Student: What surface does this minibinder cover on its target, a nuclear transport factor 2 family protein from Nocardiaceae?

Target: MTPPEDAVEQRLARLEQRMRLLEDHNEIMRLLYTYGPAVDSGLADVVSELWTEDGVYDVDTGRMDGRTAIAAMVRSDGHQGFIHRGCGHVMSPARITVDGDTAIAVCHTQLILRDSEGSGYRVSRVTANRWELTRTAGGWRVITRTSRILDGHEAGRGILASGLSEAAQ

Starting binder: LSEEDRRALERFLRRRARELGPPDEEALMGWAYRFARFRLAERRRRQGDDSSEDEENRFYDEVFSHAERFSEEAFGN

The predicted pose of the binder on its target:
Amino acid sequence: MTPPEDAVEQRLARLEQRMRLLEDHNEIMRLLYTYGPAVDSGLADVVSELWTEDGVYDVDTGRMDGRTAIAAMVRSDGHQGFIHRGCGHVMSPARITVDGDTAIAVCHTQLILRDSEGSGYRVSRVTANRWELTRTAGGWRVITRTSRILDGHEAGRGILASGLSEAAQ
Amino acid sequence: LSEEDRRALERFLRRRARELGPPDEEALMGWAYRFARFRLAERRRRQGDDSSEDEENRFYDEVFSHAERFSEEAFGN
């Protein structure tokens, strides 16, 4: 028979676990919300520091291994061209699943570009994104981000579906 | 854009396309950005000019607009 004092401590422990899970979810959301503003502002170090030191950004057109490569993408002429033309990397809310010290998130990203003439904007591409994250001493960081264009082919749909599994929650 | 700037931009874009193939959108924006940046730097060196931010923004806008029109006509993009 468990004394009342032990039952209170067990409830407090469960509440603390729930609070930690909510805090982890919120921290990951804040991390993901940072990418769009940082990449569109050309803040290369802010962008690259979202990843672990050896983290990977794996895109249809290329793979970036490590923070140096990711920061170089932000500094590249192509990305700077998007910035100077006017662009938005607009991310959807993410479906986040935390499992202890690791997490999976899936979301959409739209690349919106300003028209070269007039005052309009257009959606240049829509991508499926899967984020694999880990807890570090400095907070949550991205291990791998996989991005695939949603062009009607299976690869993009597979990316989105991969974050919706009950086992992954 | 001056006629001189348009001709220079078109020559630059044709050279890049010969070397690298017809550009996709990201490549074109990068080529145009590089052209605009270097052209503005040349102006500063020659004239000691302290152009306003608004004047430089208009120059970028004009370079991007012309590059896009030229690429569509020249490369079918």

Tutor: Its second and third helices cover a target helix bearing glycines and aromatic residues, plus neighbouring strands and a loop, with several arginines nearby. All structures and effects here are computational predictions judged at the interface, not measurements.

Student: The first trial puts aspartate in place of the binder's Glu26, which rests against the target's Gly78 and Phe82. What happens?

Tutor: The edit is predicted to be neutral. Asp26 keeps Phe82 and trades Gly78 for a salt bridge to target Arg125, perhaps an even exchange. Only beneficial edits enter the parent sequence, the best design so far.

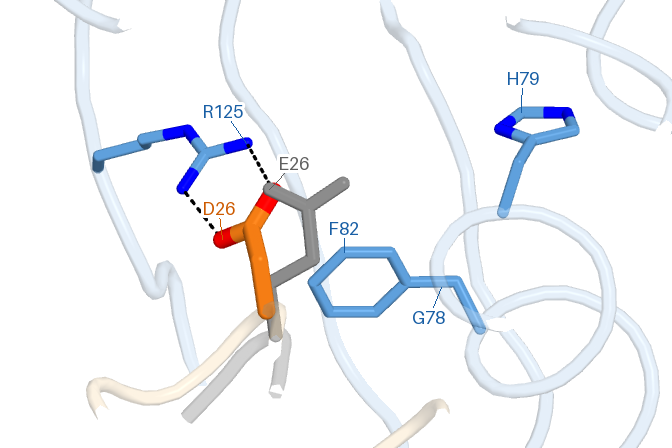
Aspartate (orange) in place of Glu26 (gray), with target Gly78, Phe82 and Arg125 (blue). In every panel, a dashed line is a polar contact in that particular model; the text goes by what most predictions agree on, which may be fewer bonds.

Student: Next come asparagine in place of Tyr33, tyrosine in place of Ser65 and glutamine in place of Glu68.

Tutor: On the target, Tyr33 covers Asp77, Gln80, Gly81 and His84; Ser65 meets Ser116 and Glu117; Glu68 meets Arg85 and Ser116. The set is predicted to be strongly deleterious. No reliable arrangement emerges, possibly because a broad ring and a salt bridge disappear together.

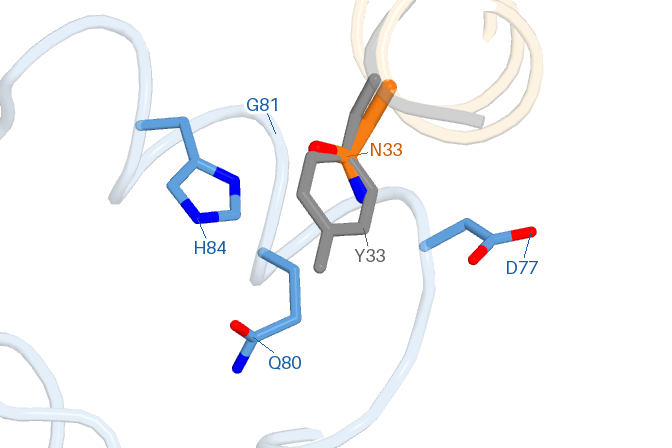
Asparagine in place of Tyr33, with target Asp77, Gln80, Gly81 and His84.

Student: What about glycine in place of Phe64, which lies against target Gly81, His84 and Arg85?

Tutor: That is predicted to be deleterious. Gly64 only grazes Arg85, suggesting that the ring supplies useful packing. Glycine may also destabilize the binder's helix.

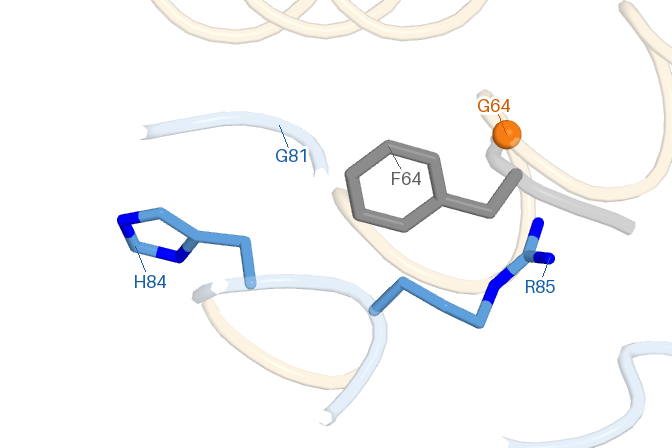
Glycine in place of Phe64, with target Gly81, His84 and Arg85.

Student: And glutamate in place of Tyr33, tyrosine in place of Arg37 and tyrosine in place of Phe64?

Tutor: Both original rings cover the target helix, while Arg37 skims its Asp77. This trial is predicted to be strongly deleterious. The binder's placement becomes uncertain; repulsion between Glu33 and the target's Asp77 could contribute.

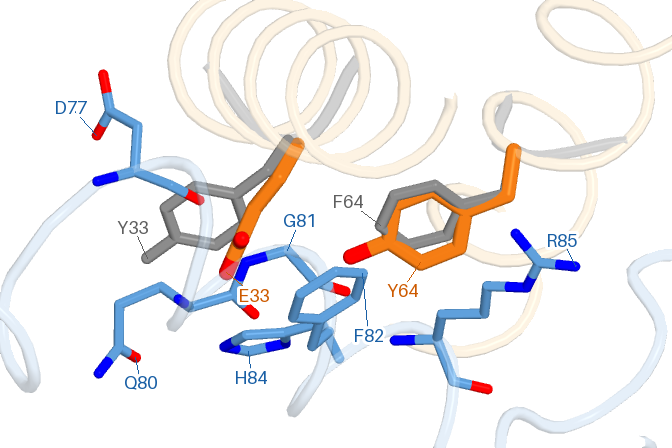
Glutamate in place of Tyr33 and tyrosine in place of Phe64, overlaid on the parent's pose, with target Asp77, Gly81 and His84.

Student: Suppose we take alanine in place of Glu25, glutamate in place of Tyr60 and proline in place of Arg69.

Tutor: Glu25 meets target Arg85, Leu113, Arg122 and Ser124, Tyr60 touches target His84, and Arg69 pairs with target Glu117. The prediction is strongly deleterious, with no dependable docking. Lost salt bridges and a proline within a helix are plausible causes.

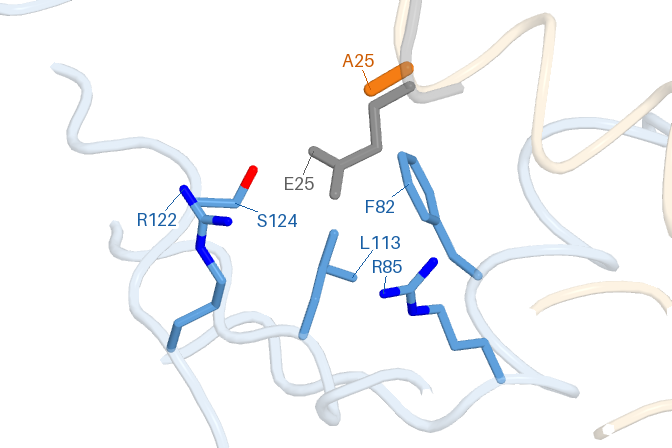
Alanine in place of Glu25, with target Arg85, Leu113, Arg122 and Ser124.

Student: How does aspartate in place of Ser65 fare, where serine contacts target Ser116 and Glu117?

Tutor: It is predicted to be beneficial and joins the parent sequence. Asp65 forms a salt bridge with target Arg85 and a hydrogen bond to the backbone of Glu117. The added charge pairing probably explains the gain.

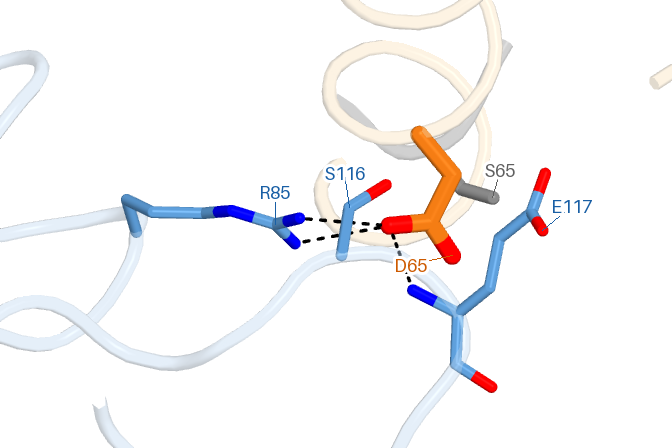
Aspartate in place of Ser65, with target Arg85, Ser116 and Glu117.

Student: And tyrosine in place of Met29, which sits against target Gly81, Phe82 and Arg85?

Tutor: The predicted effect is neutral, so methionine stays. Tyrosine keeps those partners, reaches target Leu113 and hydrogen-bonds to target Arg122. The contacts don't explain why no gain follows.

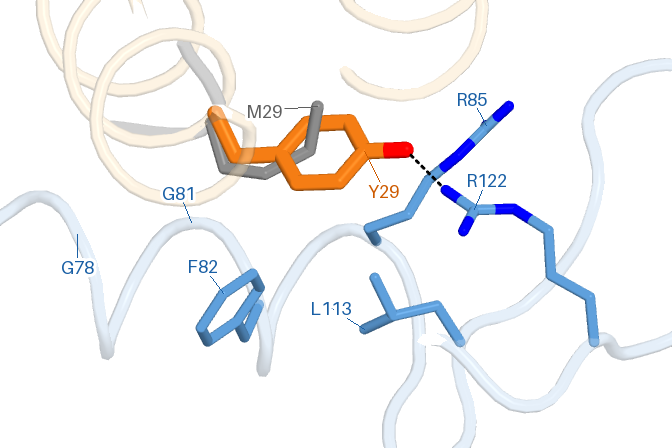
Tyrosine in place of Met29, with target Phe82, Arg85, Leu113 and Arg122.

Student: What if tyrosine in place of Met29 comes with phenylalanine in place of Glu26 and glutamate in place of Arg45?

Tutor: Met29 and Glu26 share target Phe82, while Arg45 has no lasting partner. The combination is predicted to be beneficial, and all three carry forward. Phe26 covers target Gly78, His79 and Phe82, Tyr29 again reaches target Arg122, and binder Asp61 gains a bridge to target Arg85. Aromatic packing by Phe26 may help, but its effect isn't isolated.

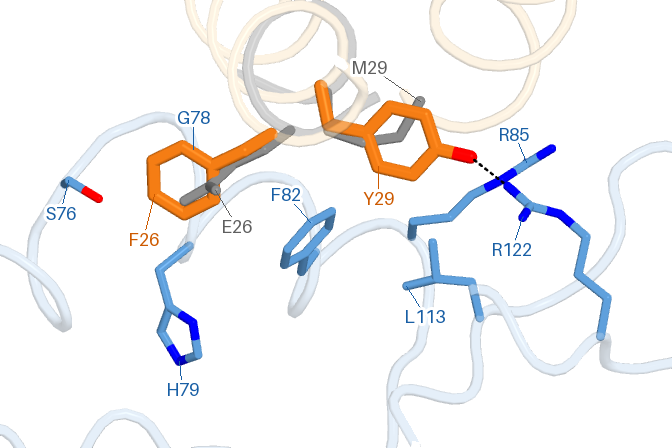
Tyrosine in place of Met29 and phenylalanine in place of Glu26, with target His79, Phe82 and Arg122.

Student: Next are leucine in place of Asp24, leucine in place of Tyr33 and arginine in place of Tyr60.

Tutor: Asp24 brushes target Thr61, and both tyrosines touch target His84. Together the edits are predicted to be strongly deleterious. Leu24 has no stable partner, Leu33 loses target Asp77, and Arg60 scarcely reaches His84. Thinner coverage of the target helix is a likely reason.

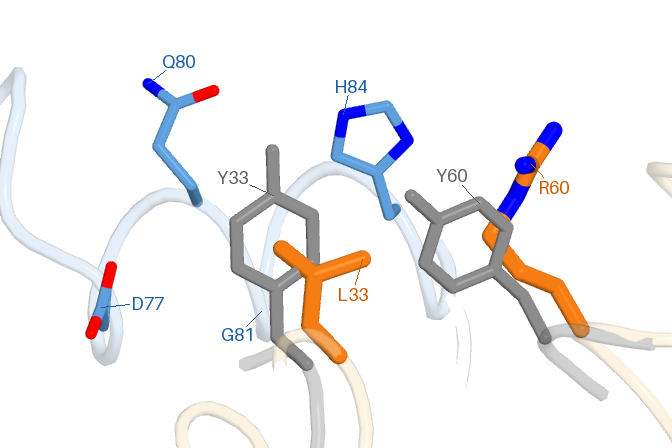
Leucine in place of Tyr33 and arginine in place of Tyr60, with target Asp77 and His84.

Student: What about threonine in place of Phe26, isoleucine in place of Tyr33 and histidine in place of Arg34?

Tutor: The rings lie along the target helix, and Arg34 pairs with its Asp77. This is predicted to be strongly deleterious. No trustworthy complex results, perhaps because packing and charge pairing both suffer.

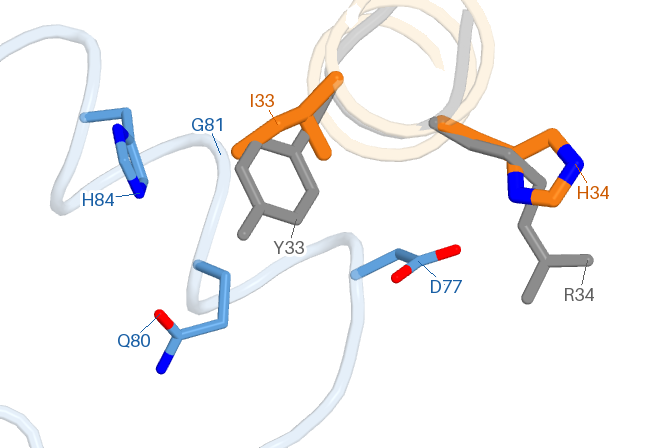
Isoleucine in place of Tyr33 and histidine in place of Arg34, with target Asp77, Gln80 and His84.

Student: And isoleucine in place of Glu25, asparagine in place of Phe64 and glutamine in place of Glu68?

Tutor: Glu25 pairs with target Arg122, and the other two contact target Arg85. The trial is predicted to be deleterious. On the target, Ile25 touches Phe82, Asn64 hydrogen-bonds to the His84 backbone, and Gln68 to Arg85 and Asp115. These apparently cannot replace the salt bridges and ring.

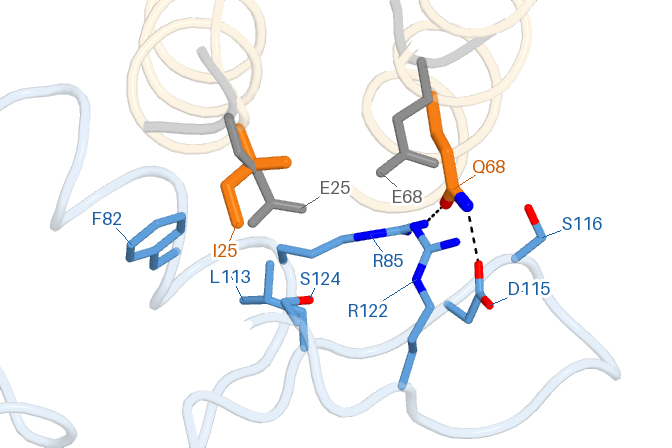
Isoleucine in place of Glu25 and glutamine in place of Glu68, with target Phe82, Arg85, Asp115 and Arg122.

Student: What does arginine in place of Glu72 do? That glutamate has no consistent target contact.

Tutor: It is predicted to be neutral. Arginine finds no partner either, which probably explains the indifference.

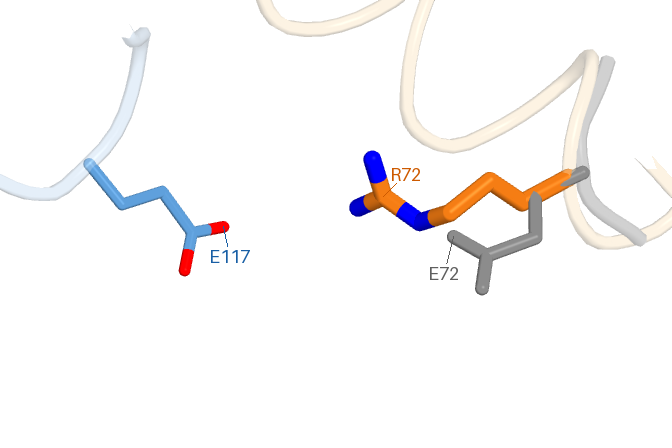
Arginine in place of Glu72, with target Glu117.

Student: And arginine in place of Glu62, also without a target partner?

Tutor: Again the prediction is neutral. Arg62 stays clear of the interface, where its charge presumably would matter more.

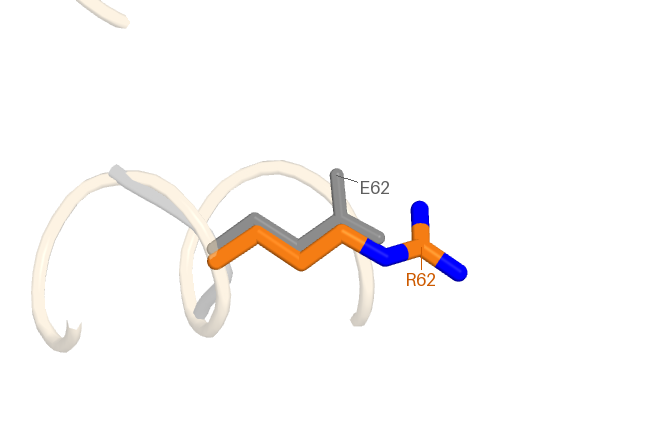
Arginine in place of Glu62, with no target residue close enough to draw.

Student: How about tyrosine in place of Glu25, which engages target Leu113, Arg122 and Ser124?

Tutor: That edit is predicted to be deleterious. Tyr25 only brushes target Phe82, Arg122 and Ser124. Although binder Glu68 picks up Arg122, this spot seems to suit a carboxylate that can both pair and hydrogen-bond.

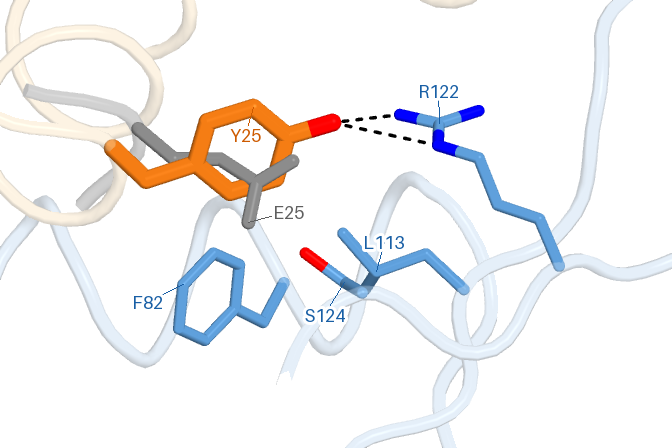
Tyrosine in place of Glu25, with target Phe82, Leu113, Arg122 and Ser124.

Student: Now take glycine in place of Ala32, leucine in place of Gln47 and leucine in place of Ser51. None of the originals holds onto the target.

Tutor: The set is predicted to be beneficial and enters the parent sequence. The new residues lack lasting contacts too. Binder Asp65 gains a hydrogen bond to target Ser116, but the contacts don't clearly explain the improvement.

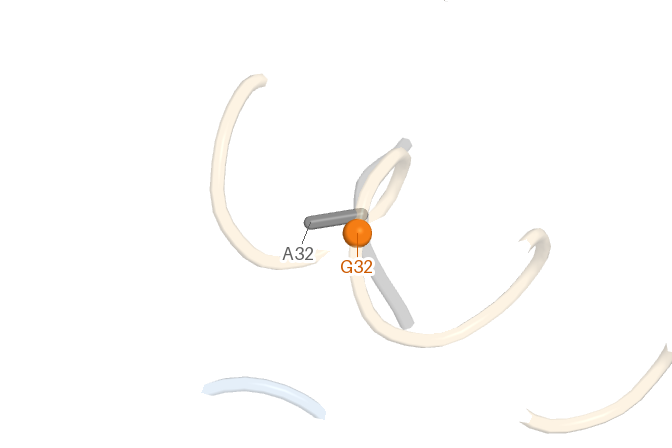
Glycine in place of Ala32, with no target residue close enough to draw.

Student: What of glutamate in place of Leu20, glutamate in place of Phe26 and leucine in place of Phe64?

Tutor: Leu20 is off the interface, while both rings cover the target helix. The result is predicted to be strongly deleterious. Glu26 loses target His79, and Leu64 loses target Gly81 and His84, suggesting that aromatic coverage matters.

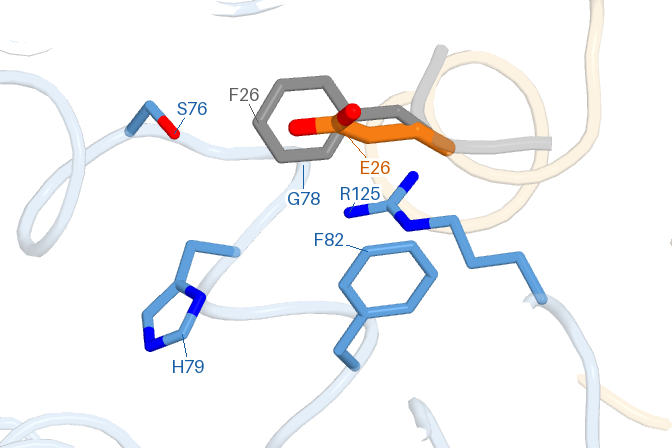
Glutamate in place of Phe26, with target Gly78, His79 and Phe82.

Student: And glutamine in place of Glu25, threonine in place of Phe26 and lysine in place of Arg34?

Tutor: Their target partners include Arg122, His79 and Asp77, respectively. These edits are predicted to be deleterious. Gln25 keeps target Ser124 but loses Arg122, Thr26 misses His79, and Lys34 hardly reaches Asp77. Any of these losses could contribute.

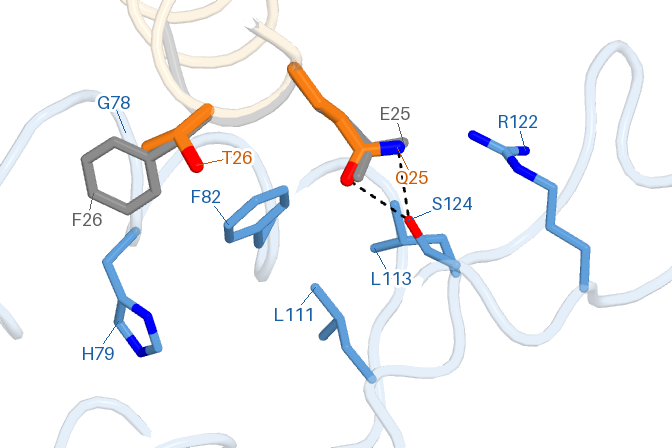
Glutamine in place of Glu25 and threonine in place of Phe26, with target His79, Phe82, Arg122 and Ser124.

Student: Which design is best overall?

Tutor: The one carrying Phe26, Tyr29, Gly32, Glu45, Leu47, Leu51 and Asp65. It is predicted to be far better than the start, with a confidently modelled interface.

Final binder: LSEEDRRALERFLRRRARELGPPDEFALYGWGYRFARFRLAERRERLGDDLSEDEENRFYDEVFDHAERFSEEAFGN

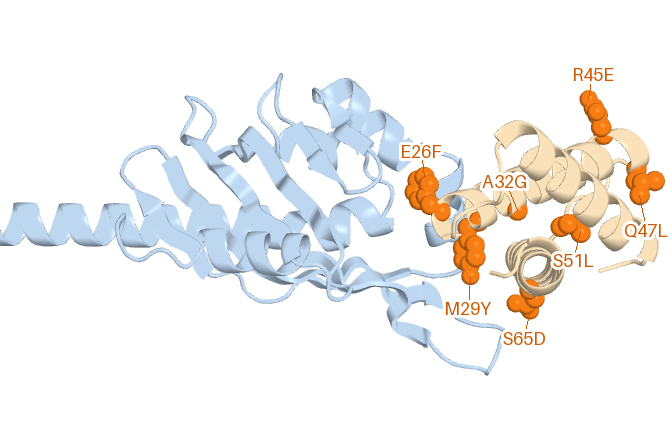
The final complex, with the target pale blue, the binder pale orange and changed side chains as orange spheres.

Student: So what does this target want from a binder?

Tutor: The predictions favor aromatic rings at binder positions 26, 33, 60 and 64, covering the target helix, where Gly78 and Gly81 likely leave room for them. Position 29 accepts methionine or tyrosine. Around that patch they favor complementary charges: binder Glu25 for target Arg122, binder Asp61, Asp65 and Glu68 for target Arg85, and binder Arg34 for target Asp77. They argue against shrinking the rings or removing those charges, though single edits support these preferences only at positions 25, 64 and 65.